# Mutations in a minibinder against octanoyltransferase

Target, octanoyltransferase from Pseudomonadota: MLLAPIVRHLGRVDYEPTWRAMQSFTAERGPDTPDELWLLEHPPVFTLGQAGKREHILTDLGIPVIAIDRGGQVTYHGPGQVVVYVLLDLRRRGYGVKELVRRLEQAVIDLLAGFGVVAERRAGAPGVYVNEAKIAALGLRIKNGCSYHGLVLNVAMDLTPFSAINPCGYEGLAVTQTSDLGIALPSAEMGERLLYCLVKMVTM

Starting minibinder, 69 residues: DQEIIKELFEKLEKFLKENGIKYYINEKGTWIFFDVSDEKEMELLDIVVEIEKYPESGFDFILTFELVQ

Structure prediction before any mutation:
């Protein structure tokens, strides 16, 4: 029988200490350590994944830039973005990374469907999209068969910093958020509802 | 331990070749795997966990899905 993950509510926390806490949790956990989901938000920060470069940030907005161990390109976090870090033992759960990604995407899709918003996946482009604009992004790292990092859902944030990044030199990816789609719930409430969907999806 | 580590990397490389799993190794020596089929992800994870038992190997890896964007 698969146990539901322990949920932790961290509030608004600085990026780097939280990143180091995920690394420590993942390095120190054993076969019987329960899985965890961490609900939180960060002050403004750009993060550079393994493929990200500082020159992909086109405008100096005074926002800190941190190079991290996640795969992928540059992204942005800030207040009003719901962050959920996903700390699962995938071998114990019996599924791999692609299935985890599918489940995380489905949780967001199911959440938005409850508000009458149709959201979709894109082949080859992990994340969740509404009207061609990205509303949720995913980034994971696997160590010893265990995941960390996770997903974000844009709720009621300043989206301007997203326009300052152009990781591929092409027209930037359009982004959106739940408040721009007529969902009036604040990020704290949206975070609780996302957690409910996530607990169901990762446990199945 | 160095002979065991060598054998484990040979097992990994054979597995990747036999299953057509695309990868590259970045400038920090991290193995970046992509296009791994659902069926083969669990087998890959089993192999890399054995290498990770030997920290002196310096082995590190990422299964990527963000690089497709």
């Amino acid at each position: 029988m698969l146990l539901a993950p322990i949920v932790r509510h961290l509030g608004r926390v600085d990026y780097e200490p939280t990143w180091r806490a995920m690394q420590s949790f993942t390095a120190e956990r054993g076969p019987d350590t329960p899985d965890e989901l961490w609900l939180l938000e960060h002050p403004p920060v750009f993060t550079l994944g393994q493929a990200g470069k500082r020159e992909h940030i086109l405008t100096d907005l005074g926002i800190p830039v941190i190079a991290i161990d996640r795969g992928g390109q540059v992204t942005y976090h800030g207040p009003g973005q719901v962050v959920v870090y996903v700390l699962l033992d995938l071998r114990r759960r019996g599924y791999g990374v692609k299935e985890l990604v599918r489940r995380l995407e489905q949780a967001v899709i199911d959440l938005l469907a409850g508000f009458g918003v149709v959201a979709e996946r894109r082949a080859g482009a992990p994340g969740v999209y509404v009207n061609e604009a990205k509303i949720a992004a995913l980034g994971l790292r696997i160590k010893n068969g265990c995941s960390y990092h996770g997903l974000v859902l844009n709720v009621a944030m300043d989206l301007t910093p997203f326009s300052a990044i152009n990781p591929c030199g092409y027209e930037g990816l359009a982004v959106t958020q739940t408040s721009d789609l007529g969902i009036a719930l604040p990020s704290a409430e949206m975070g609780e509802r996302l957690l409910y969907c996530l607990v169901k999806m990762v446990t199945m | 331990d160095q002979e065991i580590i060598k054998e484990l990397f040979e097992k990994l490389e054979k597995f990747l070749k036999e299953n057509g799993i695309k990868y590259y190794i970045n400038e920090k020596g991290t193995w970046i795997f992509f296009d791994v089929s659902d069926e083969k992800e669990m087998e890959l994870l089993d192999i890399v966990v054995e290498i990770e038992k030997y920290p002196e190997s310096g082995f590190d890896f990422i299964l990527t899905f963000e690089l497709v964007q």

The target site spans a helical region carrying Arg91, Val97 and Lys98, a strand carrying Arg141, Ile142 and Lys143, and nearby loops that include Gln50 and Asn144. The binder meets it with its second helix, third strand and adjoining loops. All structures and outcomes here are computed; nothing is measured.

## M42V and D60K

The binder's helical Met42 rests against target Tyr95, and its strand residue Asp60 forms salt bridges with target Arg141 and Lys143. The pair of mutations is a predicted loss for binding. No reliable pose emerges. Lysine would plausibly repel both basic partners, though the shorter valine may also contribute. The start remains the running best.

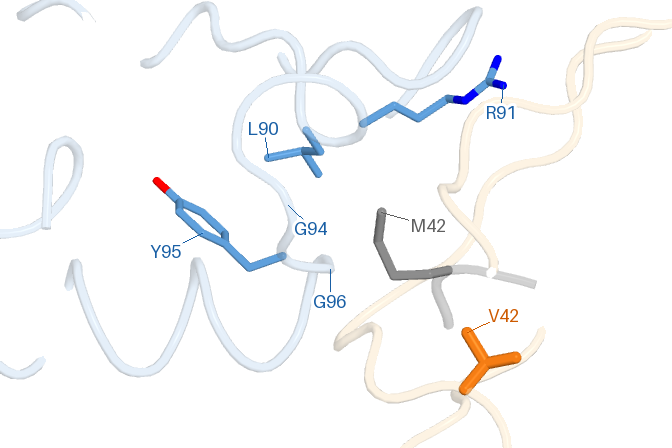
M42V laid onto the earlier pose near target Arg91, Gly94 and Tyr95, with the old side chain gray, the new one orange and target residues blue. In every panel, a dashed line is a polar contact in that particular model; the text goes by what most predictions agree on, which may be fewer bonds.

## E52S

Glu52, on the binder's second helix, hydrogen-bonds to the backbone of target Asn144. In the E52S variant, predicted recognition of the target is poorer. The binder's placement becomes uncertain, and serine is probably too short to reach that backbone. Glu52 stays.

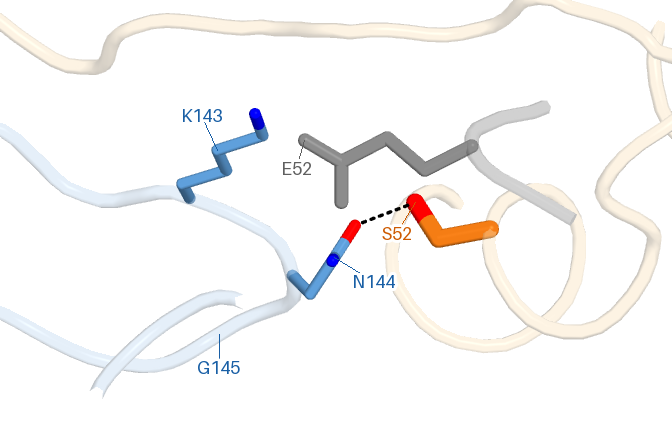
E52S beside target Lys143, Asn144 and Gly145.

## T64P and F65G

In the binder's last loop, Thr64 has no stable contact, while Phe65 lies in a hydrophobic target patch including Val97, Val101, Pro126, Leu138 and Leu140. Relative to the running best, the pair is predicted to be beneficial for binding.

Pro64 has no lasting contact either, and Gly65 only grazes the target. The pose shifts: binder Leu45 meets target Arg91 and Gly145, and binder Glu66 meets target Arg141, while binder Glu41 and Ile62 give up some contacts. A reshaped loop may seat the binder better, but neither mutation can be credited alone. Both carry forward.

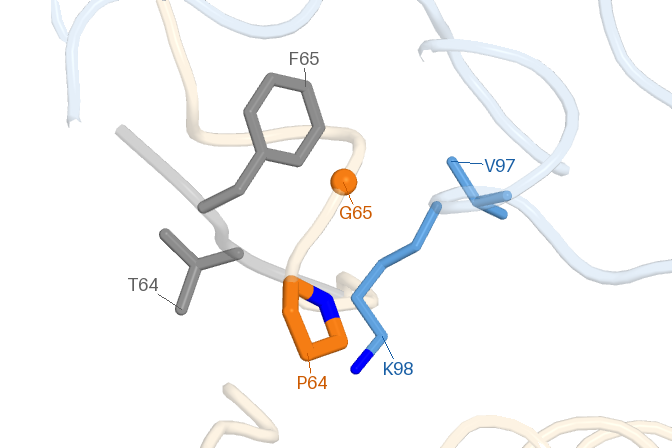
T64P and F65G near target Val97 and Lys98, with the old binder laid onto the new pose.

## E41L and L45D

On the binder helix, Glu41 touches target Gly96 and Val97 and hydrogen-bonds to the latter's backbone. Binder Leu45 lies against target Arg91 and Gly145. These mutations are expected to weaken binding greatly, and the variant has no dependable pose. Leucine's side chain cannot make the hydrogen bond, and aspartate offers little nonpolar surface, so either could be responsible. Neither is kept.

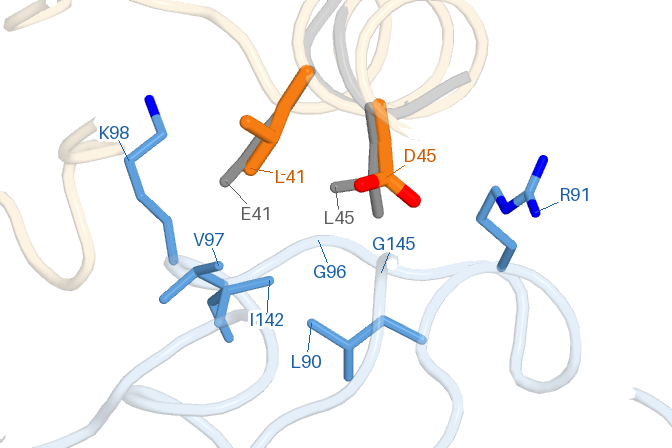
E41L and L45D laid onto the earlier pose near target Arg91, Gly96, Val97 and Gly145.

## E52H and L63I

Binder Glu52 bonds to the backbone of target Asn144, and binder loop residue Leu63 contacts target Val97. With both mutations in place, the binder is predicted to bind much more loosely and cannot be placed with confidence. Losing the glutamate is a likely cause, given E52S, although isoleucine's different branching may add to it. The running best stands.

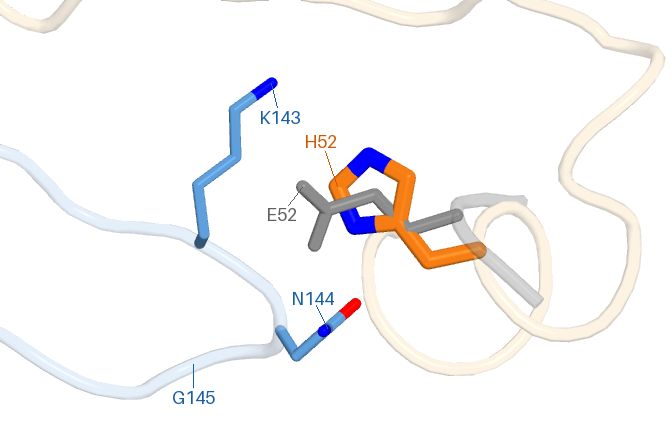
E52H laid onto the earlier pose beside target Lys143, Asn144 and Gly145.

## D46E and L67P

The binder's helical Asp46 forms a salt bridge with target Arg91, and its loop residue Leu67 brushes target Gly72. With D46E and L67P, the modelled complex seems more loosely bound.

Glu46 keeps the bridge, and Pro67 settles into the target's hydrophobic patch around Val101 and Leu138. However, binder Glu66 loses its packing and salt bridge with target Arg141 and its hydrogen bond to the Ile142 backbone. Filling the patch may draw the loop away from more useful contacts. Both mutations are dropped.

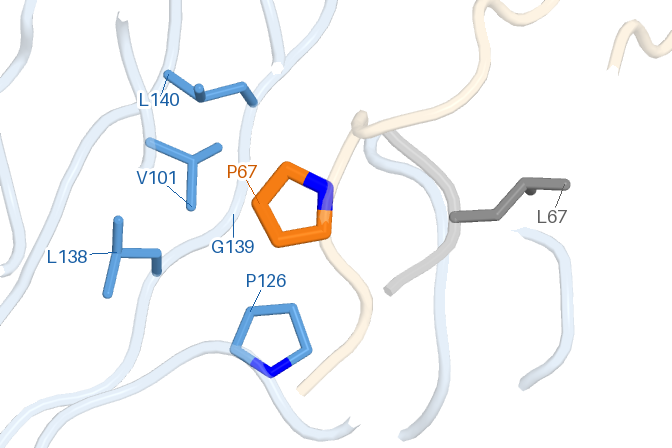
L67P near target Val101, Pro126, Leu138 and Leu140, with the old binder laid onto the new pose.

## I62F

Ile62, on the binder's third strand, only skims target Gln50 and Arg141. I62F is a large predicted gain for binding.

Phe62 packs against both residues, probably because a broad, flat ring suits their planar amide and guanidinium groups. Binder Pro64 also gains contact with target Lys98, while target Arg141 loses its backbone hydrogen bond with binder Phe61 and its salt bridge with binder Glu66. This variant becomes the running best.

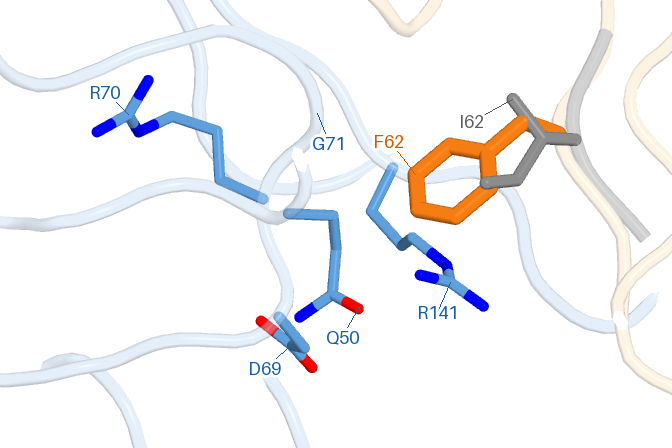
I62F among target Gln50, Asp69, Gly71 and Arg141.

## F62D

Binder Phe62 now rests on target Gln50 and Arg141. In the F62D variant, computed recognition of the target is poorer. Asp62 merely grazes target Gly71, and binder Leu45 loses its packing, though binder Glu52 gains a salt bridge with target Lys143. Position 62 appears to need a broad surface more than a charge complementary to arginine. Phe62 stays.

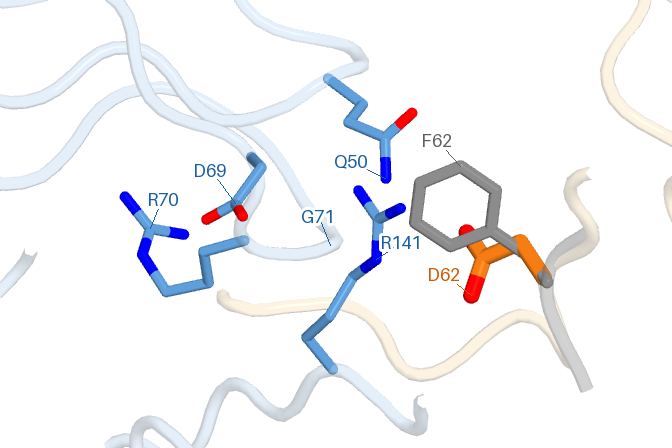
F62D among target Gln50, Asp69, Gly71 and Arg141.

## E52L and Q69N

Binder Glu52 touches target Asn144 and bonds to its backbone, while the binder's terminal Gln69 lightly contacts target Gly72, Gln73 and Pro126. The pair is predicted to be strongly detrimental to binding, and no clear pose results. Leucine cannot replace the glutamate's hydrogen bond, which seems a likelier cause than shortening a marginal terminal residue. Neither carries forward.

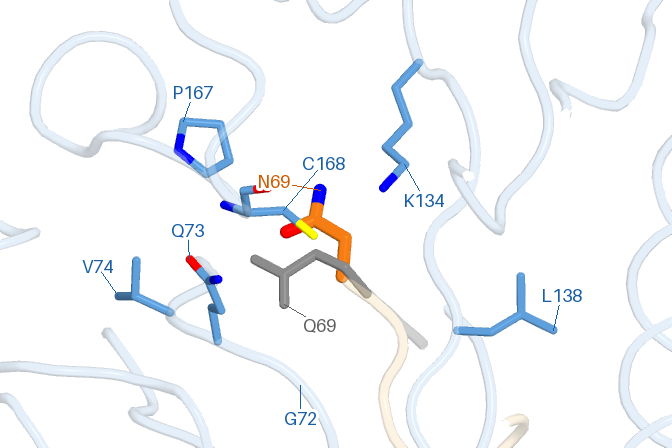
Q69N near target Gly72, Gln73, Lys134 and Cys168.

## P64Y

Pro64, in the binder's last loop, leans on target Lys98. P64Y is expected to leave binding about as it is. Tyr64 reaches target Val101 and Pro126 as well as Lys98, but binder Asp38 loses its salt bridge and binder Glu66 loses contacts with the target strand. The gains and losses plausibly cancel, and the running best keeps Pro64.

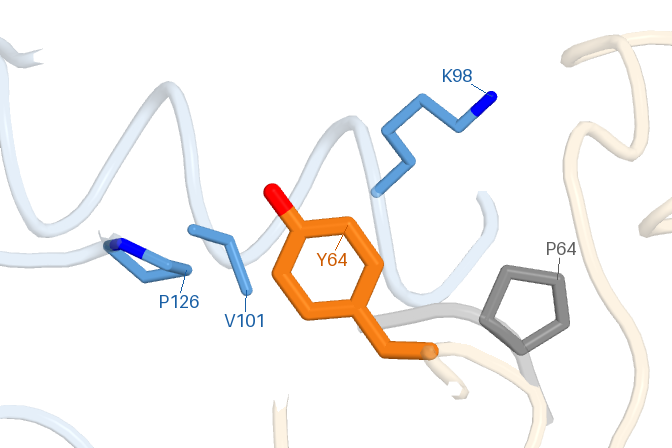
P64Y beside target Lys98, Val101 and Pro126.

## F61D

Phe61, on the binder's third strand, makes only glancing contact with target Arg141 and Ile142. Once F61D is introduced, the binder is predicted to bind far more loosely.

Asp61 gains packing and a salt bridge with target Arg141, so the contacts do not explain the result. Aspartate's poor fit to strands, or repulsion from binder Asp60, might outweigh the new bridge. The mutation is dropped.

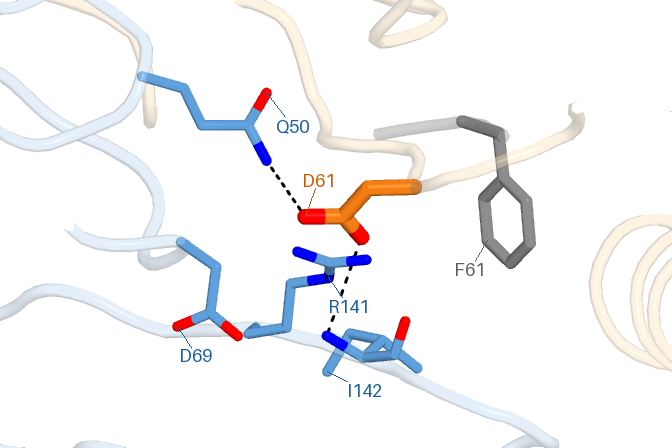
F61D near target Gln50, Asp69, Arg141 and Ile142.

## V49E and E66D

The binder's helical Val49 sits against target Arg91 and Asn144. Its loop residue Glu66 lies along target Arg141 and Ile142, hydrogen-bonding to the latter's backbone. With both mutations, the modelled complex seems much more loosely bound, and its geometry is uncertain. A charge may fit poorly where valine packs, and aspartate may fall short of the target strand. The running best is unchanged.

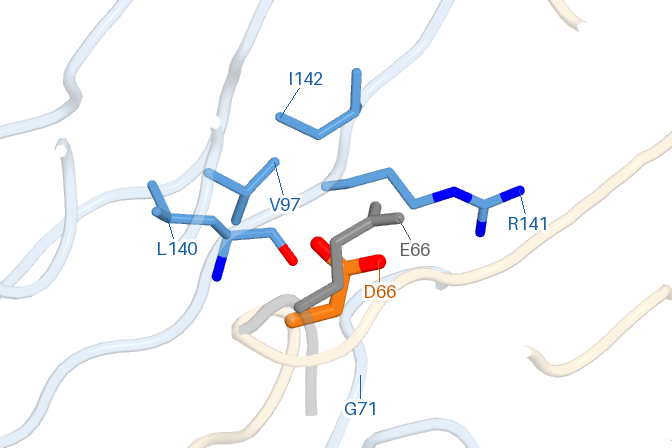
E66D near target Leu140, Arg141 and Ile142.

## E66T and Q69I

Binder Glu66 holds target Arg141 and Ile142, while binder Gln69 brushes target Gly72, Gln73 and Pro126. The pair is a predicted loss for binding. Thr66 contacts target Leu140 instead, Ile69 just reaches target Cys168, and binder Leu45 and Pro64 lose their packing. Threonine probably lacks the reach needed here, though its effect is not isolated. Neither is kept.

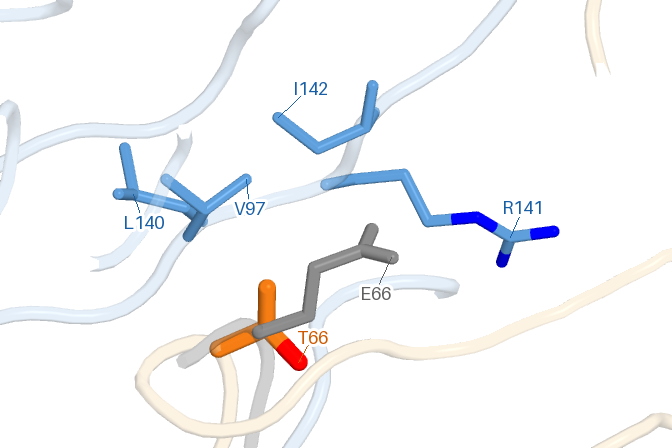
E66T near target Val97, Leu140, Arg141 and Ile142.

## D38T and E41I

Early in the binder's second helix, Asp38 forms a salt bridge with target Lys98. Binder Glu41 touches target Gly96 and bonds to the backbone of Val97 and Lys98. In this variant, predicted recognition is far poorer.

Thr38 has no stable contact, and Ile41 retains only the one with Gly96. Binder Val36 also loses its backbone hydrogen bond to target Lys98. Together the mutations appear to dismantle a polar anchor, and both acids stay.

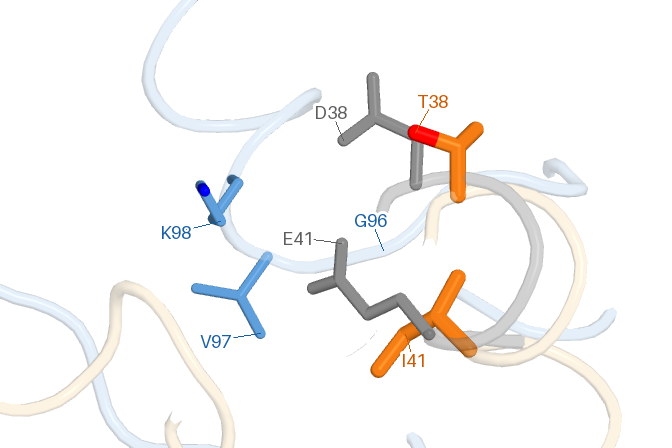
D38T and E41I beside target Gly96, Val97 and Lys98.

## F34P and F61A

Binder loop residue Phe34 has no consistent target contact, and binder Phe61 skims target Arg141 and Ile142. Relative to the running best, the pair is predicted to benefit binding.

Ala61 makes a backbone hydrogen bond to target Arg141, while Pro34 stays without a steady partner. Salt bridges form from binder Asp35 to target Lys98 and from binder Glu66 to target Arg141. Alanine may let the strand settle closer, and proline may orient Asp35, but their shares are unknown. Both join the running best.

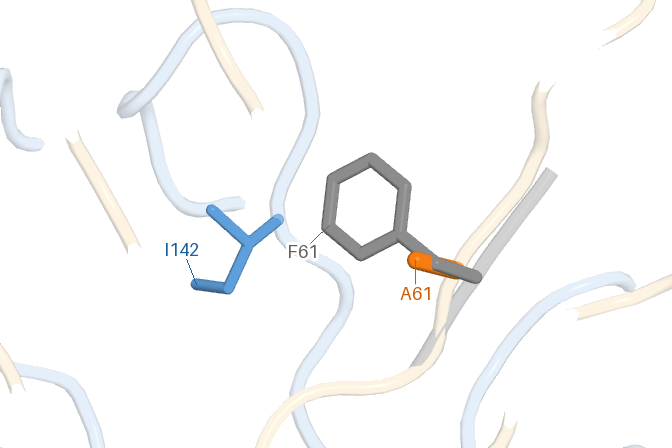
F61A beside target Ile142.

## M42Q and A61Q

The binder's helical Met42 nestles against target Arg91, Gly94 and Tyr95, and binder Ala61 bonds through its backbone to target Arg141. These mutations are expected to weaken binding sharply.

Gln42 trades its packing for a hydrogen bond to the target's Tyr95 backbone. Gln61 keeps the existing bond and adds one to the target's Ile142 backbone. The new bonds may not repay the lost packing and the cost of removing water from the amides. Both mutations are dropped.

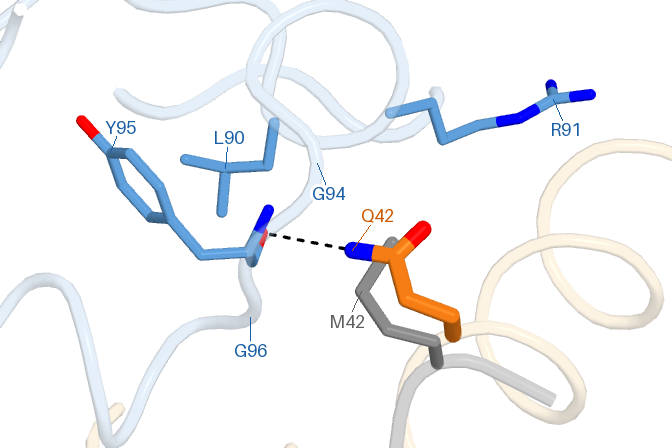
M42Q near target Arg91, Gly94 and Tyr95.

## E52W and E66D

Binder Glu52 bonds to the backbone of target Asn144. Binder Glu66 bonds to that of target Ile142 and forms a salt bridge with Arg141. Carrying both mutations, the binder is predicted to bind far more loosely, with no trustworthy pose. Tryptophan lacks the carboxylate, and aspartate holds it on a shorter arm, so both attachments may fail. Neither is kept.

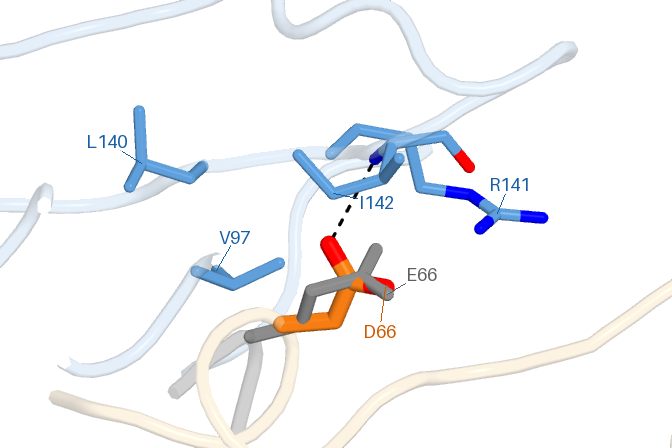
E66D beside target Val97, Leu140, Arg141 and Ile142.

## The resulting design

The overall best carries F34P, F61A, I62F, T64P and F65G. Its predicted binding is far better than that of the start, and its interface is modelled with confidence.

Final sequence: DQEIIKELFEKLEKFLKENGIKYYINEKGTWIFPDVSDEKEMELLDIVVEIEKYPESGFDAFLPGELVQ

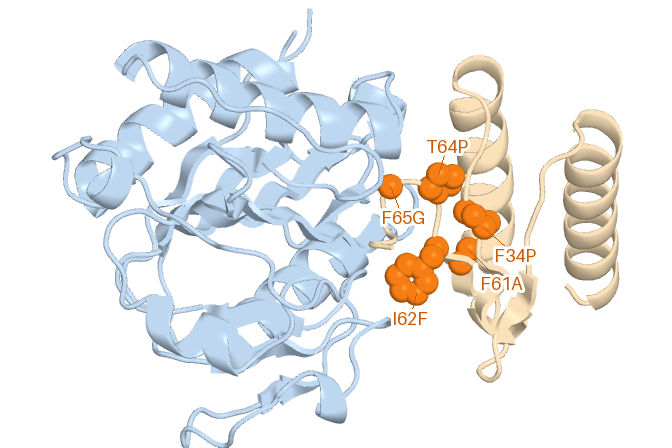
The whole final complex, with the target pale blue, the binder pale orange and side chains that differ from the start as orange spheres.

## What this target wants from a binder

The predictions favor acidic side chains facing the target's basic ones: binder Asp35 and Asp38 at target Lys98, binder Asp46 at target Arg91, and binder Asp60 at target Arg141 and Lys143. They also favor glutamates at binder positions 41, 52 and 66, long enough to reach the target backbone. Of these acids, only Glu52 is tested alone; support for the others comes from paired mutations or contacts.

For packing, the clearest preference is phenylalanine at binder position 62, against target Gln50 and Arg141. The favored design also keeps nonpolar Met42, Leu45 and Val49 around target Arg91, and Leu63 against target Val97 and Ile142. Alanine at binder position 61, prolines at 34 and 64, and glycine at 65 are favored in the combinations tried, perhaps through backbone shape.

The predictions argue against aspartate at binder positions 61 and 62, against shortening or replacing the anchoring glutamates and, less directly, against reversing the charge at 60 or making the helix's packing residues polar. An added salt bridge or a filled hydrophobic patch does not by itself improve predicted binding, particularly when existing anchors are displaced.